# Reading a minibinder interface through its substitutions

The target is a GAD-like domain-containing protein from Actinomyces.

Target sequence: MRMSKEEWHQGWLHATPEWVDANMDDLVEEGYAPMGVGHPVTQEHVGYFGGVLPASVLHLWRRFGFEGFGQGRWWFTDPFRWAPVVDAWLEGTPVPFPSQRWWCLARNATGDMELWGEVSGPALTVDPVMGWVRPHAGRAARMSDPVMRERLGATTLASPRRRTWTTTTRVCWWPTGPSSTWGCWGLTRSTG

Starting minibinder: MREYKRELINIFLEYDAEEDKLKDEHLAKEGSIKSKAYKEARDELIRKYSERLREFMEEWRRRQ

Predicted structure:
Amino acid sequence: MRMSKEEWHQGWLHATPEWVDANMDDLVEEGYAPMGVGHPVTQEHVGYFGGVLPASVLHLWRRFGFEGFGQGRWWFTDPFRWAPVVDAWLEGTPVPFPSQRWWCLARNATGDMELWGEVSGPALTVDPVMGWVRPHAGRAARMSDPVMRERLGATTLASPRRRTWTTTTRVCWWPTGPSSTWGCWGLTRSTG
Amino acid sequence: MREYKRELINIFLEYDAEEDKLKDEHLAKEGSIKSKAYKEARDELIRKYSERLREFMEEWRRRQ
């Protein structure tokens, strides 16, 4: 059922479950149909993450589980299963936030990951094609606002990460090393 | 490698700060960040930082 403009605004002001659902309904209508292959959220997830993640994230987990969308273009990621991947990416990375656990909540088809820090919220993304860990200090700063935290929980799941560099021609990345054989790796446009 | 990652992180922190400033300016002027003007300015900011990242990676390569 579609929300009126006023209902949307009121839902946004308070980050209501109806507004959270509407964001995902919009995404589904844009061609990100659920694939029907996700596994359900468990009591272990609810028990651990109920005090860690915003209620908006848990709400969407209950509705969809750890589902794939748009024929694999976007995934709600089970943070327990992906913890070793996150740990590997963050090992040796001078993350510019206080020490904390980081959890992958979502990923796209090229493996870009949205990470949620237990203190800093959705303040890290991983770009595996370039080998980058990107901080988002502005997002971290908004975690002290409970409504903004809920909004960011919802949009982390409902707003698929599109590669910024994929809207341009090419990004060259040079392997590190002393050799003159370094070259330009063409990054082809990912499908959107 | 720790130094490489730290300098890279700092470049992205600068980008994040500039992107936030750009959003705030357009919200103040236009009440939204959905305009063509905002999107063009953000794309220019991305091009600026793409070049800076390229230069950084070239400089780092020369240190090796």

Every structure and outcome here comes from computational prediction of the interface, not from measurement.

## Round 1

Is the I9E + F12L + L53A variant a stronger binder? The binder's I9 rests on target P94, P96 and P135, its F12 on target W132, R134 and P135, and its L53 on target W132 and W165.

No, it is predicted to be far weaker, with no reliable pose. Adding charge and removing bulk probably undermines a hydrophobic core, though no single substitution can be blamed.

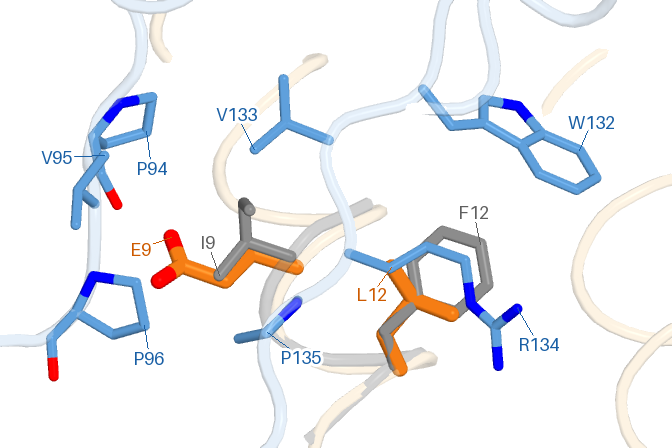
F12L and I9E on the earlier pose near target P94, P96, W132 and P135, with old side chains gray, new ones orange and target residues blue. Only one of the repeated predictions is pictured each time, with dashes for its possible hydrogen bonds; the description keeps to bonds found in a majority of the models.

## Round 2

How does R6A + I46V + M57I affect affinity? Binder R6 lies against target P94, I46 against target W165, and M57 grazes target W173.

Predicted affinity shows no discernible change, so the starting design stays. V46 still meets W165, A6 only brushes P94, and I57 makes no lasting contact. Binder D24 gains a salt bridge to target R142, which may offset small losses.

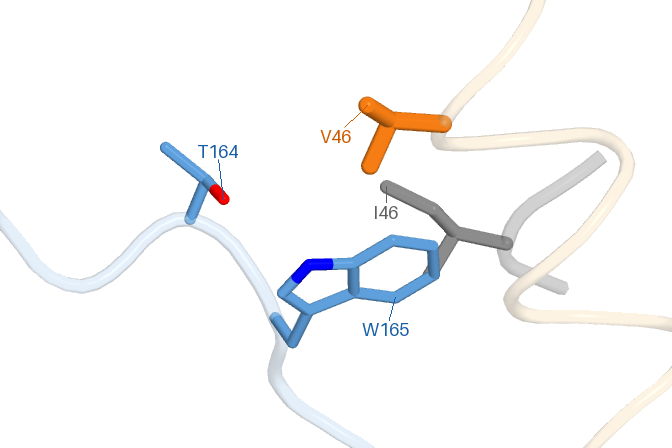
I46V beside target T164 and W165.

## Round 3

What does K5N + D16S + D20E + D24A do to recognition? Binder K5 touches target P94, and D16 sits on target H136 while hydrogen-bonding to the backbone of A137 and G138. Binder D20 pairs with target R142, and D24 has no lasting contact.

Predicted recognition suffers badly, and the model cannot place the binder reliably. Serine may be too short to replace D16's hydrogen bonds, but the substitutions are not separated here.

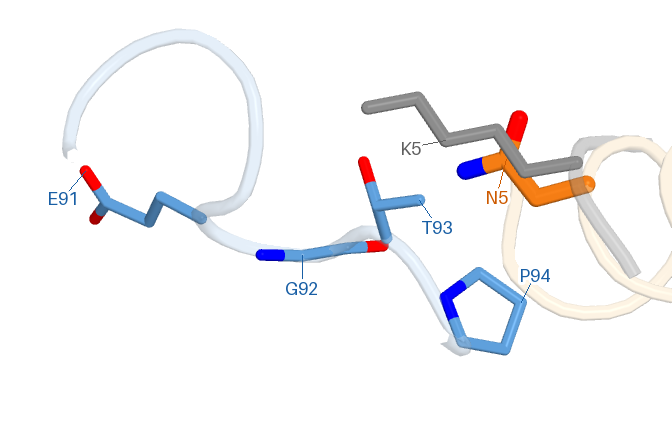
K5N on the earlier pose, near target T93 and P94.

## Round 4

What's the verdict on D20E alone? Binder D20 forms a salt bridge with target R142.

Favorable: predicted binding is stronger, and this becomes the running best. E20 keeps the bridge and also settles against target G138. Its extra methylene probably adds packing while the charge still reaches the arginine. So D20E by itself does not explain round 3.

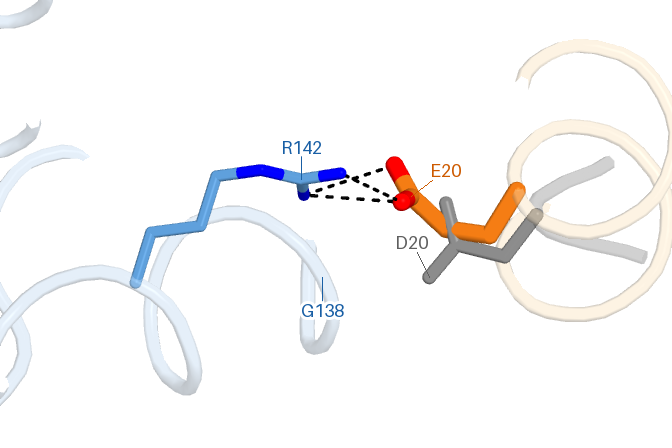
D20E with target G138 and R142.

## Round 5

Does E20Q + K23A + D43A make a stronger binder? Binder E20 contacts target G138 and R142, while K23 and D43 have no regular partner on the target.

No, modelled binding is much weaker. The binder shifts, and Q20 loses the salt bridge and scarcely reaches G138. The missing negative charge is the likeliest cause, although the alanines may contribute.

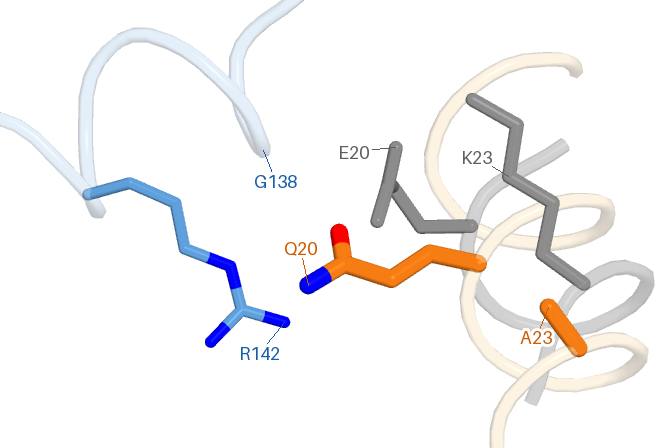
E20Q and K23A near target G138 and R142.

## Round 6

How does affinity respond to D16E? In the running best, binder D16 lies against target H136 and A137 and hydrogen-bonds to the backbone of A137 and G138.

Predicted affinity drops sharply. E16 packs against H136 and hydrogen-bonds to it, but the backbone bonds vanish. Binder E20 also leaves target G138, and binder I46 leaves target T164. The lengthening that helps at position 20 seems to overshoot here, since fixed backbone groups demand precise geometry.

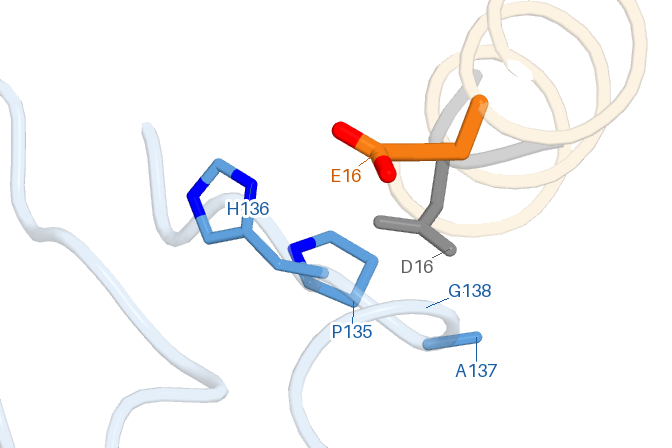
D16E beside target H136, A137 and G138.

## Round 7

How might E14D change recognition? Binder E14, on the first helix, has no sustained contact with the target.

Recognition looks essentially the same in the prediction, and E14 stays. D14 makes no sustained contact either, so side-chain length probably matters little here.

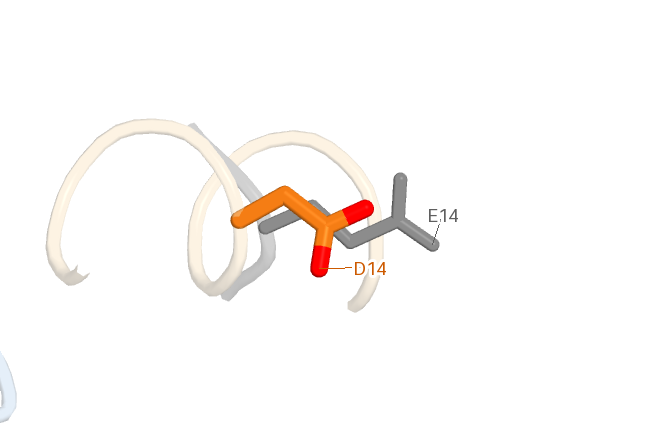
E14D, with no target residue close enough to draw.

## Round 8

What's the verdict on L8M + L13Q + D43E? Binder L8 leans on target W132, L13 covers target P96 and P135, and D43 has no regular partner.

Strongly unfavorable: predicted binding is far weaker, with no dependable pose. A polar glutamine against proline rings is a plausible culprit, but it is never tested alone.

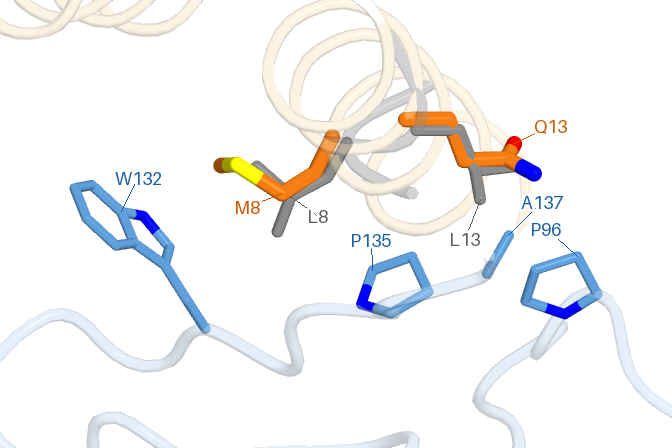
L13Q and L8M near target P96, W132 and P135.

## Round 9

Is the R54D variant a stronger binder? Binder R54, on the second helix, has no stable target contact.

No, it is predicted to bind about as well, and R54 stays. Yet D54 packs against target T167 and T168 and hydrogen-bonds to T168 and T169. Binder S50 also bonds to target T166, while binder Y49 loses target W165. The contacts alone don't explain the tie, a reminder that new hydrogen bonds need not bring a gain.

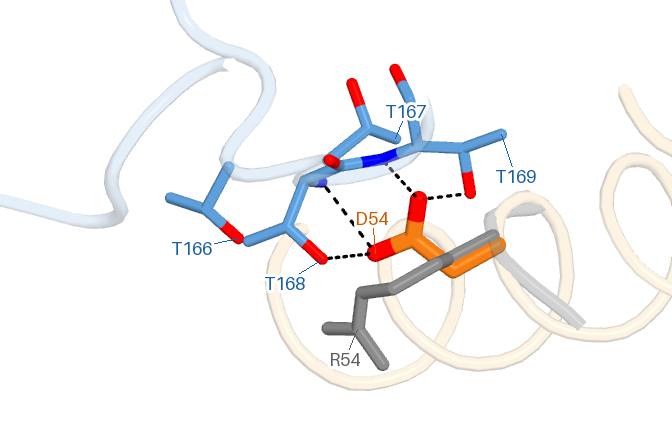
R54D near target T166 through T169, with the old binder laid onto the new pose.

## Round 10

What effect does F12D have on affinity? In the running best, binder F12 nestles among target W132, R134, P135 and W165.

Computed affinity falls steeply, and no trustworthy pose emerges. Aspartate might seem a partner for R134, but it probably cannot replace a broad ring among tryptophans and proline, and burying its charge is costly.

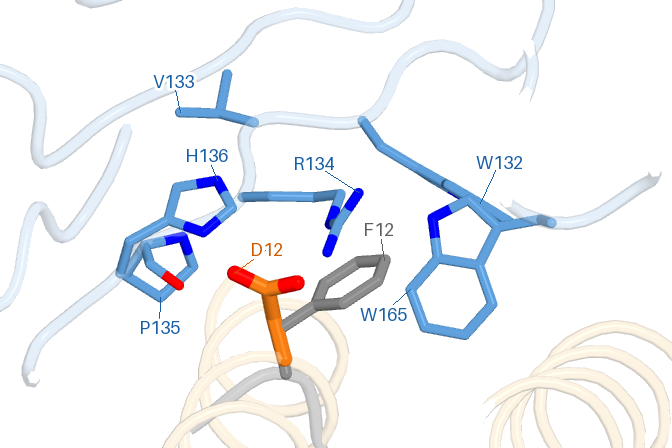
F12D on the earlier pose, among target W132, R134, P135 and W165.

## Round 11

What happens to recognition with D16Q? Binder D16 touches target H136 and bonds to the backbone of target A137 and G138.

Predicted recognition suffers greatly, leaving the pose uncertain. Glutamine is longer and uncharged. Since glutamate also fares badly, charge alone seems insufficient, and aspartate's short reach probably matters.

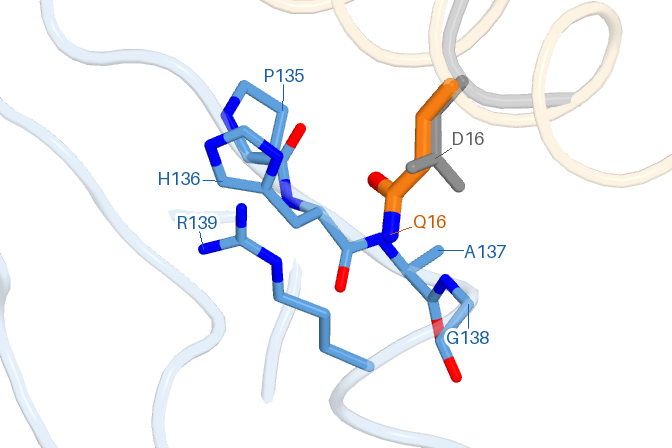
D16Q on the earlier pose, beside target H136, A137 and G138.

## Round 12

What's the verdict on F12T? Binder F12 fills the space between target W132, R134, P135 and W165.

Very unfavorable: modelled binding is much weaker, with no settled pose. Threonine is neutral, so unwanted charge cannot be the whole story here. Every replacement tried is smaller and nonaromatic, suggesting that the site needs the large ring.

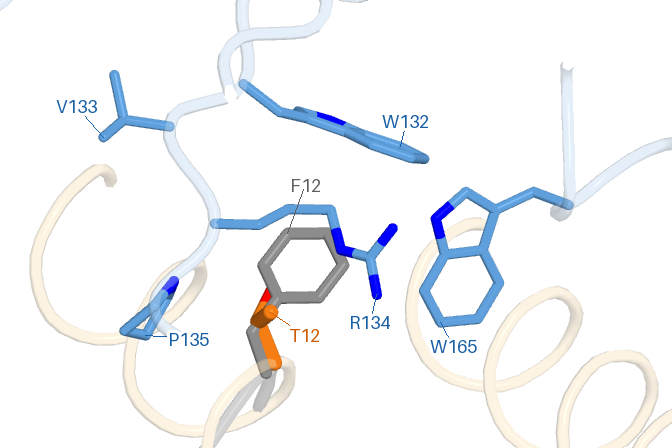
F12T on the earlier pose, among target W132, R134, P135 and W165.

## Round 13

Does S50E make a stronger binder? Binder S50 only skims target W165.

No, it is expected to bind about as well, and the running best stands. E50 lies against W165 and hydrogen-bonds to target T168, but binder I46 loses target T164. Gain and loss may cancel.

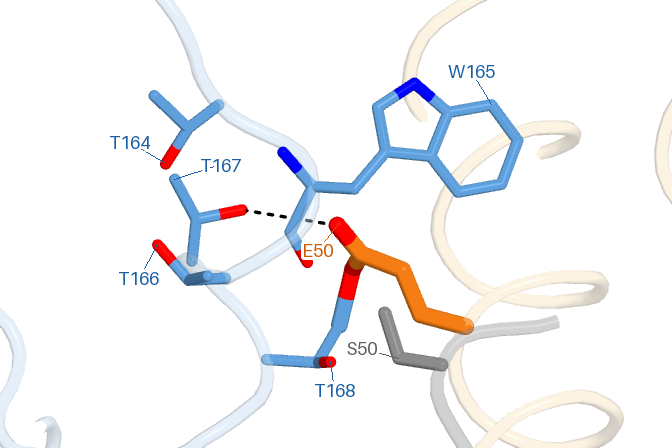
S50E beside target T164, W165 and T168.

## Round 14

How does L8T + S50E + R63K affect affinity? Binder L8 contacts target W132, S50 grazes target W165, and R63 has no lasting contact.

Predicted affinity increases, giving a new running best. T8 still touches W132, E50 rests on W165, and K63 stays free. Binder Y4 now packs against W132 and hydrogen-bonds to it and to the backbone of target M130. Meanwhile, binder K5 leaves target P94 and binder I46 leaves target T164. The smaller T8 may make room for Y4, but the credit belongs to the combination.

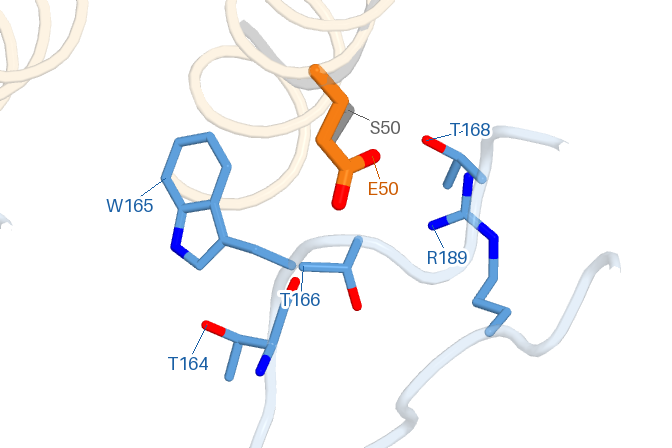
S50E near target W165 and T166, with the old binder laid onto the new pose.

## Round 15

What does K5Q + N10P + D24A + D43A do to recognition? Binder K5 now touches target W89, T93 and V133, hydrogen-bonding to T93 and the W89 backbone. Binder N10, D24 and D43 have no regular partners.

Predicted recognition improves, and these substitutions are carried forward. Q5 lies against T93 and V133 and bonds to the backbone of target G131. Binder R2 gains hydrogen bonds to T93 and the backbone of target A88 and E91, while P10, A24 and A43 make no lasting contact. The start of the helix may be seated better, though no substitution is isolated. Proline usually disrupts helices, so N10P is no general recipe.

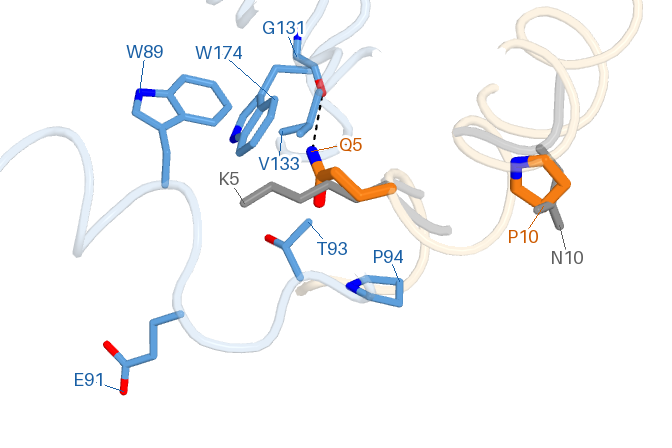
K5Q and N10P, with target W89, T93, G131 and V133.

## What the predictions favor

The best design overall carries K5Q + L8T + N10P + D20E + D24A + D43A + S50E + R63K. It is predicted to bind far better than the start, with a confidently modelled interface.

Final sequence: MREYQRETIPIFLEYDAEEEKLKAEHLAKEGSIKSKAYKEARAELIRKYEERLREFMEEWRRKQ

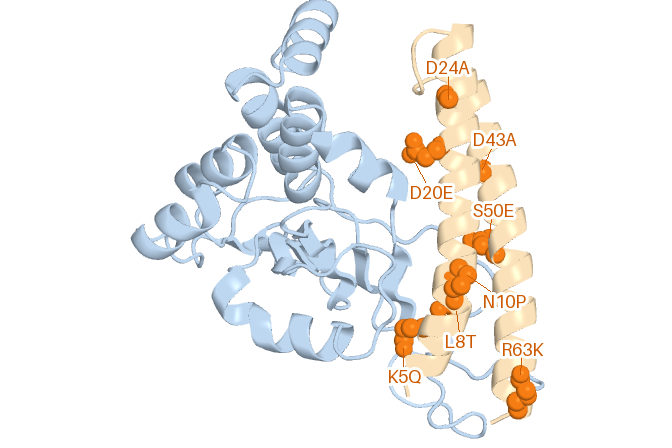
The final complex, with the target pale blue, the binder pale orange and side chains that differ from the start as orange spheres.

The predictions favor a hydrophobic center, with a large aromatic at binder position 12 among target W132, R134, P135 and W165. Nonpolar binder I9 and L13 cover the target's prolines, and L53 covers its tryptophans, though these positions are changed only in combinations.

Beside that center, the models prefer a short aspartate at binder position 16 for the backbone of target A137 and G138, and a longer glutamate at 20 for target R142. Near the binder's N-terminus, hydrogen-bonding R2, Y4 and Q5 accompany the later gains, while binder positions 14, 50 and 54 tolerate the substitutions tried.

The predictions argue against shrinking F12 or lengthening D16 and, less directly, against neutralizing E20 or putting polar side chains over the target's prolines.